# Substitutions in a nanobody against a HicB family antitoxin

An isoleucine sat on a strand of our target, with the nanobody's CDR3 loop gathered around it and a helix of hydrophobic and acidic residues alongside. That target was a bacterial HicB family antitoxin from a type II toxin-antitoxin system. All the structures and binding changes here were predicted by computer, and none was measured.

The target sequence: MENKLKLTIVYTPCEEGGYTAYIKEMRGVISEGETKQEARENVLDALGLMLEVDREESELEDSTTDKISDELIILV

The starting nanobody: QVQLVESGGGLVQAGGSLRLSCAASGRSIRTFTMGWFRQAQGKEREFVATIQPLNRRTYYTNSVKGRFTISRDDATNTVYLQMNSLKPEDTAIYYCAASELYFSGPRKREEYWDYWGQGTQVTVSS

This is the structural model for those sequences.
């Protein structure tokens, strides 16, 4: 069975031209681009940044306990 | 709450350099996107530079690329803007800004920025 991860990019045209893009399922992940493709690329970069921040915050919390971890690498 | 205070502005001759500082207090800026904006008299406030948390990737408006460098020191909770080869067109009030949002690339929209300093004047004479 194939496991799937699904996220939604929402695009909003800007009055000045271009697009704002955000991840519907992830609060605070937003970017802009002059084209939809640029906005998509930028919002995916922003998603990676959010995940790296959360990863580091989680590691700081876990440093005082006996925990075993593994990495899941997701290509987009 | 985050409070931002800019310093380092002043009067400088064209071709000169200034380094602006932005001291943050209240909370650590380690996970914030930090940026600089500027507003010339009679104009709308415009984006200058952004630096991301962690990977410290930077973005600049085209008119300052190669001349300005944004940097951050998370240990001292401070952001800098090194401004070289200054031109009269760089004359403006410079504002430090911080955002809890995760975004990549240049950010022109002021509503993406949660905290703002009061600004520091930079005047470049010809």
């Amino acid at each position: 069975m194939e496991n799937k991860l699904k996220l939604t990019i929402v695009y909003t045209p800007c009055e000045e031209g271009g697009y704002t893009a955000y991840i519907k399922e992830m609060r605070g992940v937003i970017s802009e681009g002059e084209t939809k493709q640029e906005a998509r690329e930028n919002v995916l970069d922003a998603l990676g940044l959010m995940l790296e921040v959360d990863r580091e915050e989680s590691e700081l919390e876990d440093s005082t306990t006996d925990k075993i971890s593994d990495e899941l690498i997701i290509l987009v | 709450q985050v409070q931002l205070v800019e310093s380092g502005g002043g009067l400088v001759q064209a071709g000169g350099s200034l380094r602006l500082s932005c001291a943050a207090s209240g909370r650590s800026i380690r996970t914030f996107t930090m940026g600089w904006f500027r507003q010339a008299q009679g104009k709308e406030r415009e984006f200058v530079a952004t630096i991301q948390p962690l990977n410290r990737r930077t973005y600049y408006t085209n008119s300052v690329k190669g001349r300005f460098t944004i940097s951050r020191d998370d240990a001292t909770n401070t952001v800098y803007l090194q401004m070289n080869s200054l031109k009269p067109e760089d004359t403006a009030i410079y504002y430090c800004a911080a955002s809890e949002l995760y975004f990549s690339g240049p950010r022109k929209r002021e509503e993406y920025w949660d905290y703002w300093g009061q600004g520091t004047q930079v005047t470049v004479s010809s």

Numbering ran sequentially along each chain, without an antibody scheme, and residues are the binder's unless I assign them to the target. At the start, Tyr102 made backbone hydrogen bonds with target Gly28 and that isoleucine, Ile30, while CDR1 and CDR2 lay against the helix. Each mutant was built on, and compared with, the best design so far, which I'll call the working design.

1. In terms of predicted binding, Phe32 to Leu, Leu54 to Lys and Glu111 to Ser together were an improvement over the start. In CDR2, Leu54 had rested against target Glu52, Val53 and Glu56; lysine kept the latter two contacts and formed salt bridges with target Glu56 and Glu57. A positive charge plausibly suited this acidic stretch, though its effect was not isolated. Positions 32 and 111 had no lasting target contact. All three substitutions were carried forward.

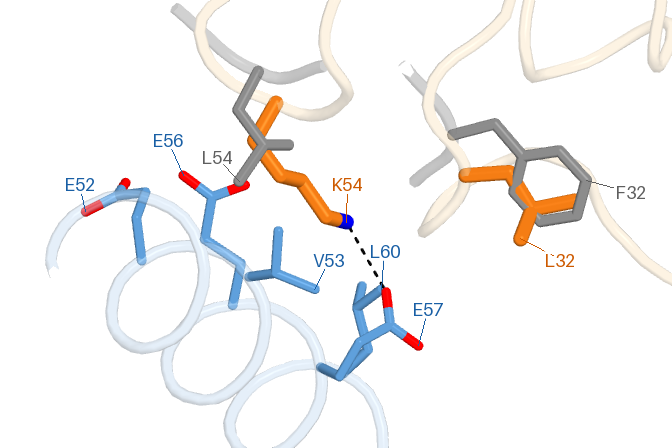
Leu54 to Lys and Phe32 to Leu, with old side chains gray, new ones orange, and target Glu52, Val53, Glu56, Glu57 and Leu60 blue. The close-ups each come from a single predicted structure, whose polar contacts are dashed; the text goes by what most predictions agree on, which may be fewer bonds.

2. Asn55 to Gly, in CDR2, seemed not to matter for predicted binding. The asparagine had only grazed target Leu49, and glycine made no regular contact. Arg56 gained a salt bridge to target Glu52 while Phe103 lost some packing, perhaps an even trade. The working design stayed as it was.

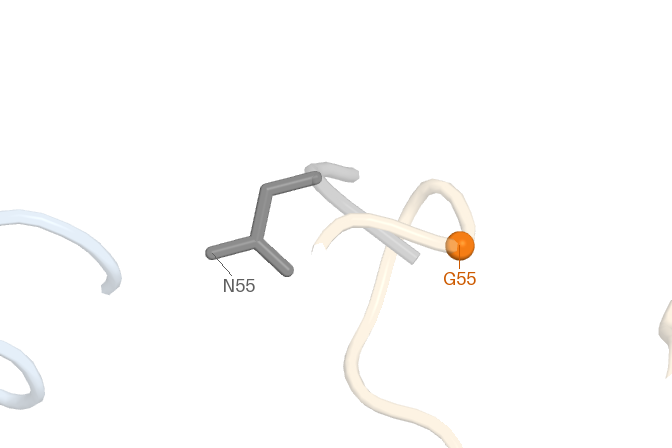
Asn55 to Gly, with the old binder laid onto the new pose.

3. Judged against the working design, the Gln52 to Phe mutant's predicted hold was far looser. Both side chains lay against target Leu49, but over in CDR3, Tyr102 lost target Val29 and Phe103 lost target Ser31 and Glu32. The bulky ring may have disturbed how the neighboring loop sat.

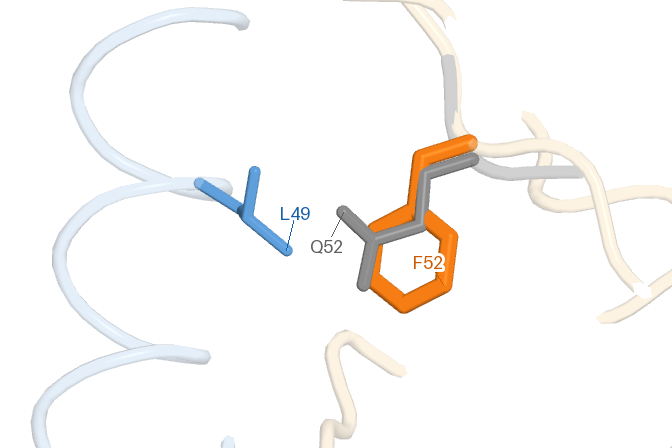
Gln52 to Phe beside target Leu49.

4. For Phe103 to Tyr, the model returned impaired binding. The ring still lay along target Ile30, Ser31 and Glu32, and its hydroxyl added a hydrogen bond to that glutamate. However, Tyr112 stopped packing against the same glutamate, and Pro53 left target Val53. The new bond apparently did not repay the cost of accommodating a polar group.

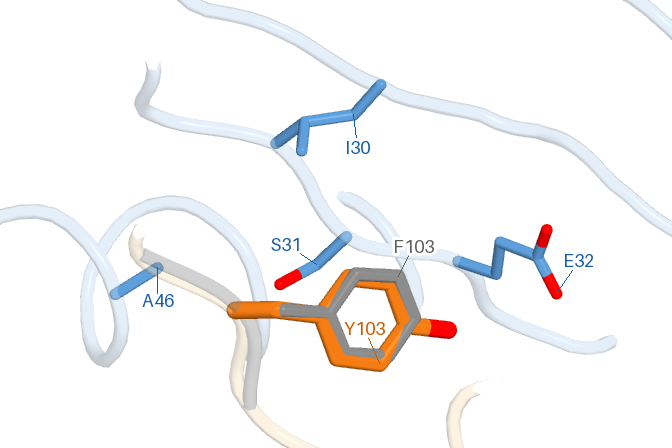
Phe103 to Tyr with target Ile30, Ser31 and Glu32.

5. In computed binding, Phe103 to Gln was a large step backward. Glutamine kept only target Ile30 from the ring's contacts, and Tyr112 lost its hydrogen bond to target Glu32. A new salt bridge from Lys108 to target Glu34 did not compensate. Taken with the tyrosine result, this suggested that the strand preferred a broad, nonpolar ring.

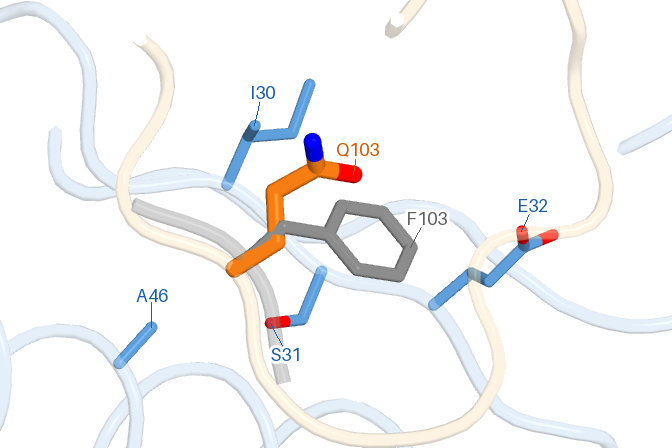
Phe103 to Gln with target Ile30, Ser31 and Glu32.

6. Arg30 to Tyr, Phe103 to Tyr and Ser104 to Asn seemed to hurt predicted binding badly. No reliable pose emerged, so the new contacts were unknown. Previously, Arg30 in CDR1 had paired with target Glu57, and Ser104 had hydrogen-bonded to target Asp45. Removing that charge and enlarging the serine may have compounded the cost of Tyr103.

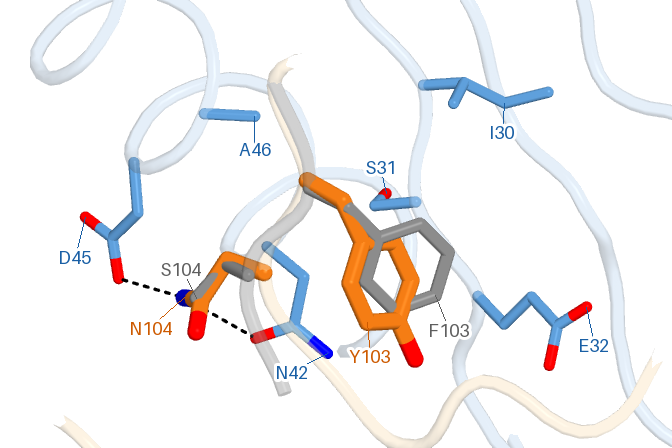
Ser104 to Asn and Phe103 to Tyr with target Ile30, Ser31, Glu32 and Asp45.

7. Against the working design, the mutant with Thr31 to Val, Ser104 to Tyr and Arg109 to Leu had a much looser modelled hold. Valine preserved threonine's contacts with target Val53 and Glu57. Tyr104, though, gave up the hydrogen bond to target Asp45, and leucine could not replace arginine's salt bridges to target Glu16 and Glu32. Those polar losses in CDR3 were the likelier causes.

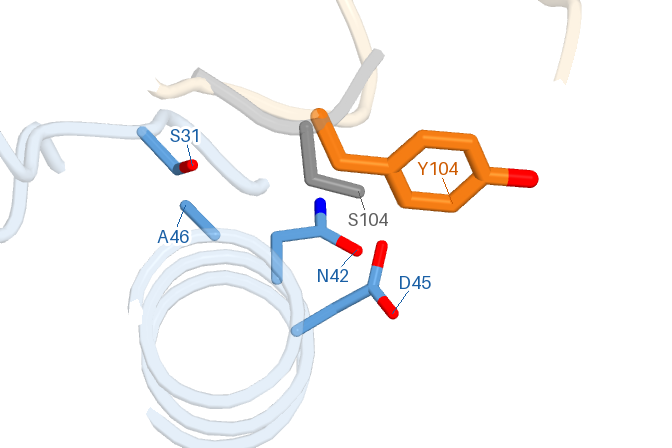
Ser104 to Tyr with target Ser31, Asn42, Asp45 and Ala46.

8. For Arg107 to Met, Glu110 to Ala and Trp113 to Tyr, the model returned improved binding. None of these CDR3 positions touched the target consistently, before or after, and the only contact change was Tyr102 leaving target Val29. The contacts therefore did not explain the gain. All three substitutions entered the working design.

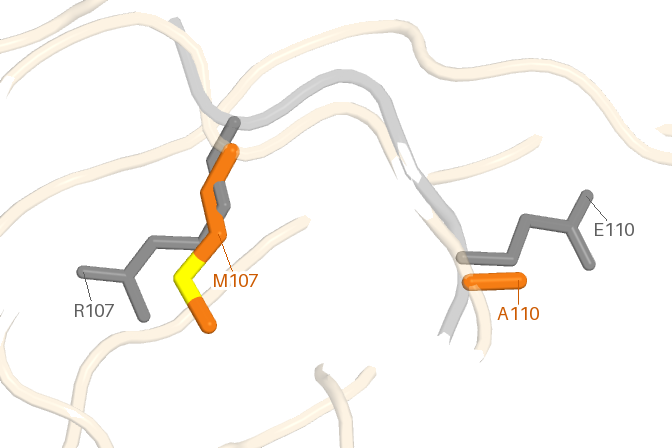
Arg107 to Met and Glu110 to Ala, with no target residue close enough to draw.

9. In terms of predicted binding, Gln52 to Arg, Tyr102 to Phe and Phe103 to Met were a step backward. Arg52 gained a salt bridge to target Asp45, and Phe102 kept the backbone bonds. But Met103 no longer reached target Ser31 or Glu32, and Arg30 and Thr31 both lost target Glu57. Those losses may have outweighed the new charge pair.

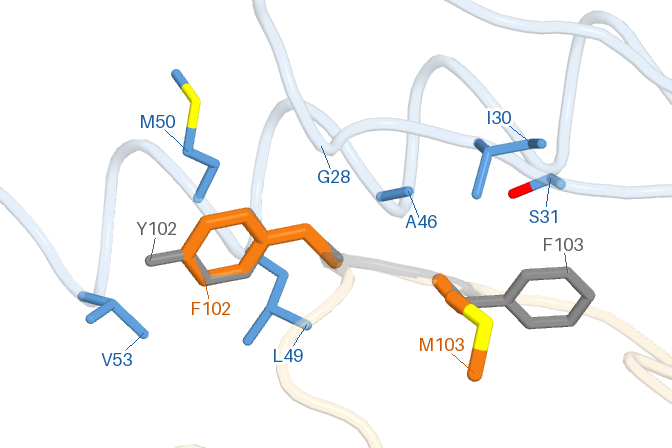
Tyr102 to Phe and Phe103 to Met with target Gly28, Ile30, Leu49 and Met50.

10. Leu101 to Pro, Ser104 to Tyr and Arg109 to Tyr seemed to hurt computed binding severely. Proline lost leucine's packing against target Gly28 and Ile30, Tyr104 lost the hydrogen bond to target Asp45, and Tyr109 hydrogen-bonded to target Glu16 where arginine had made salt bridges. The pose shifted, possibly to accommodate a stiffer, bulkier CDR3.

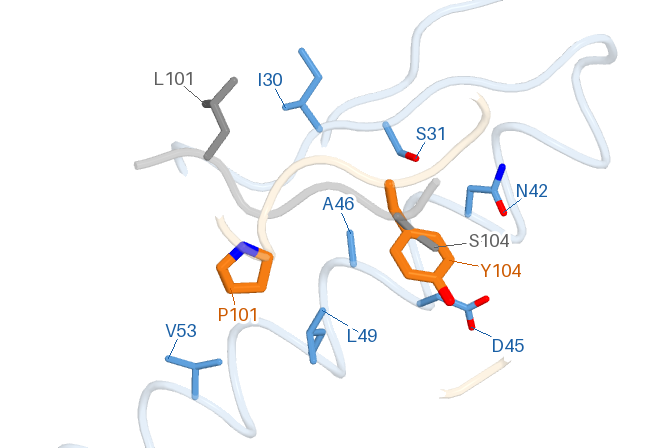
Ser104 to Tyr and Leu101 to Pro with target Ile30, Ser31, Asp45 and Leu49.

11. Compared with the working design, the mutant carrying Pro53 to Ile, Leu101 to Trp and Tyr102 to Thr had a far looser predicted hold. It could not be placed with confidence. Pro53 and Tyr102 had both covered target Leu49 and Val53, while Leu101 met the target's Ile30. Threonine was perhaps too small or tryptophan too large, but the effects could not be separated.

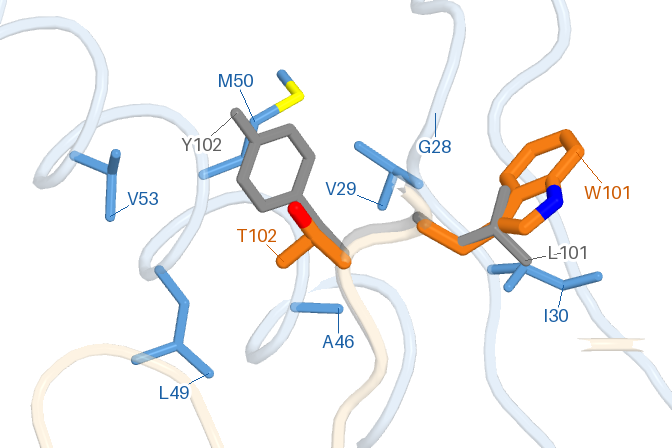
Tyr102 to Thr and Leu101 to Trp with target Gly28, Ile30, Leu49, Met50 and Val53.

12. For Ile29 to Met, the model returned essentially unaltered binding. Neither side chain at this CDR1 position engaged the target steadily, so a hydrophobic swap presumably had little to change. Isoleucine stayed.

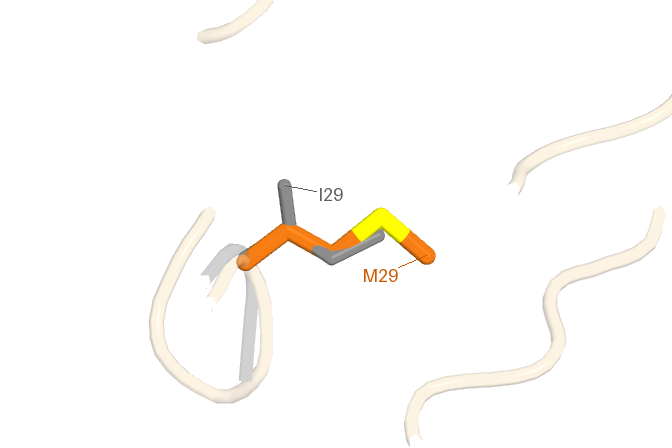
Ile29 to Met, with no target residue near enough to show.

13. In predicted binding, Tyr102 to Phe alone was neither a gain nor a loss. The backbone bonds to target Gly28 and Ile30 persisted, as did the ring's packing against target Leu49, Met50 and Val53. The hydroxyl thus looked dispensable, which pointed to the other substitutions as the trouble in mutant 9. The working design kept tyrosine.

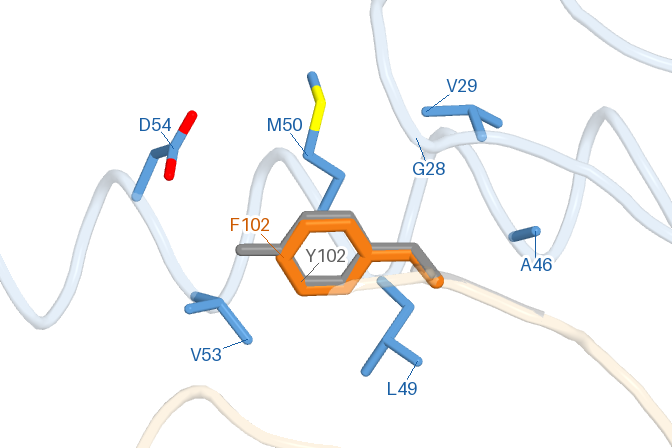
Tyr102 to Phe with target Gly28, Leu49, Met50 and Val53.

14. Asn55 to Gly, now made alongside the substitutions from mutant 8, seemed to help predicted binding. Again a glancing contact with target Leu49 disappeared, but this time Arg56 settled against that leucine. Lys54 gained packing with target Val53 and a salt bridge to target Glu57, although it and Pro53 each gave up some packing too. Glycine's flexibility may have let CDR2 resettle, with a benefit that depended on the background, given the earlier neutral result. The substitution was carried forward.

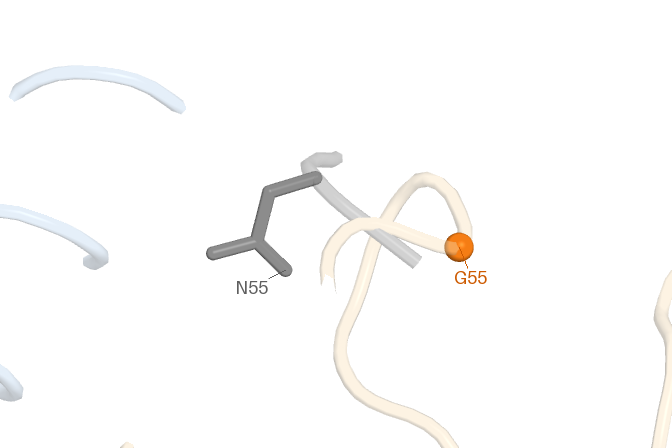
Asn55 to Gly, with the previous binder superimposed on the new pose.

15. Judged against the working design, the mutant with Arg56 to Asp, Tyr102 to His and Phe103 to Ile had a much looser computed hold. Its pose was too uncertain to read. Arg56 had formed a salt bridge with target Glu56, which aspartate would be expected to repel. Replacing both CDR3 rings, one with a more polar ring and one with a branched chain, may also have spoiled their packing.

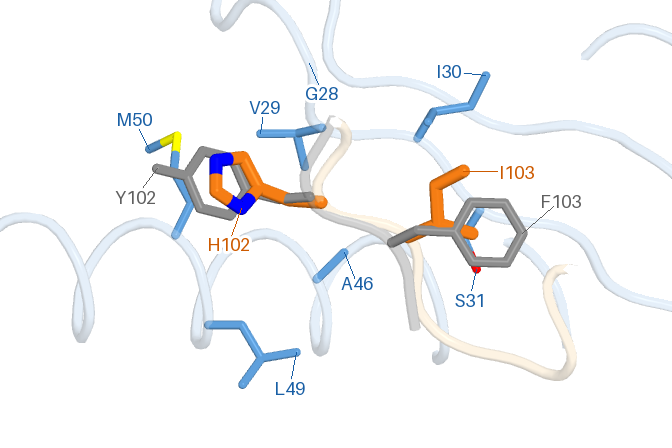
Tyr102 to His and Phe103 to Ile with target Ile30, Ser31, Leu49 and Met50.

16. For Arg56 to Ser, Ser104 to Tyr and Tyr112 to Phe, the model returned greatly impaired binding. Each removed a polar link to an acidic residue: position 56 lost its salt bridge to target Glu56, position 104 its hydrogen bond to target Asp45, and position 112 its hydrogen bond to target Glu32. Any of these could have contributed.

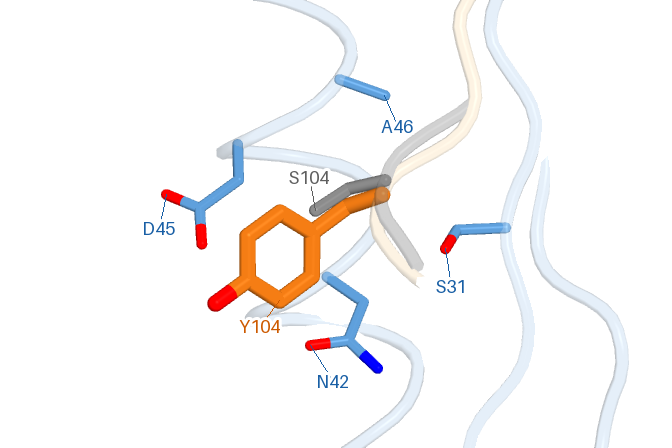
Ser104 to Tyr among target Ser31, Asn42, Asp45 and Ala46.

17. In terms of predicted binding, Arg56 to Tyr, Leu101 to Met and Ser104 to Gly were a step backward. Tyr56 exchanged the salt bridge with target Glu56 for a hydrogen bond, while Met101 kept leucine's contacts and added target Val29. Gly104 made backbone bonds with target Ile30 and Glu32 but lost the helix, including target Asp45. Phe103 also lost its packing against target Glu32, and Arg109 its salt bridge there, suggesting a costly rearrangement of CDR3.

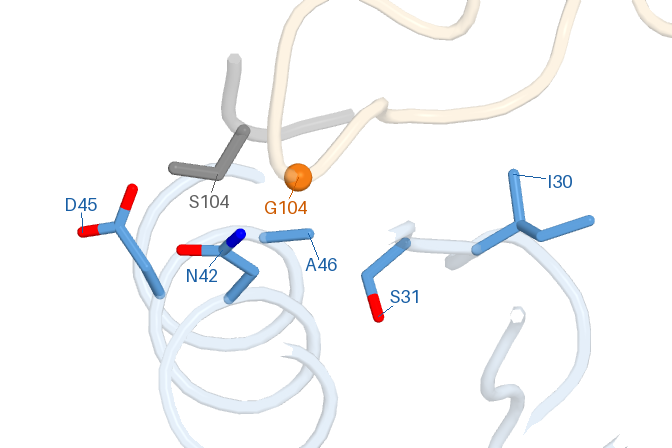
Ser104 to Gly with target Ile30, Ser31, Asn42 and Asp45.

The best design overall was mutant 14, with a confidently modelled interface and far better predicted binding than the start. It carried Phe32 to Leu, Leu54 to Lys, Asn55 to Gly, Arg107 to Met, Glu110 to Ala, Glu111 to Ser and Trp113 to Tyr.

Its sequence: QVQLVESGGGLVQAGGSLRLSCAASGRSIRTLTMGWFRQAQGKEREFVATIQPKGRRTYYTNSVKGRFTISRDDATNTVYLQMNSLKPEDTAIYYCAASELYFSGPMKRASYYDYWGQGTQVTVSS

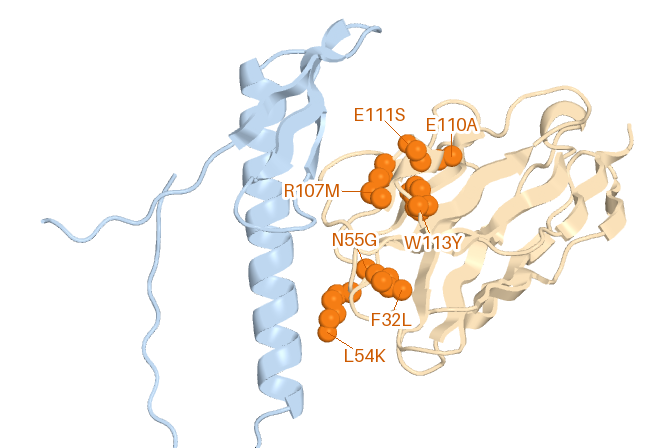
The final complex, target pale blue and binder pale orange, with side chains that differ from the start as orange spheres.

So what did this target want? The predictions favored a hydrophobic center in CDR3: Leu101 against target Ile30, tyrosine or phenylalanine at 102 over target Leu49, Met50 and Val53, and phenylalanine at 103 along the strand. Beside these, they favored a small hydrogen-bonding serine at 104 facing target Asp45, although its replacements were only ever tried in combination.

Around that center, they favored positive charges and hydrogen-bond donors opposite the target's acids. Arg30, Lys54 and Arg56 met the patch formed by target Glu56 and Glu57, Arg57 met target Asp45, Arg109 bridged target Glu16 and Glu32, and Tyr112 bonded to the latter. Glycine at 55 helped in one background. The predictions argued directly against phenylalanine at 52 and polar side chains at 103 and, less separably, against bulk at 104, smaller residues at 102, and removing or reversing the charges that paired with the target.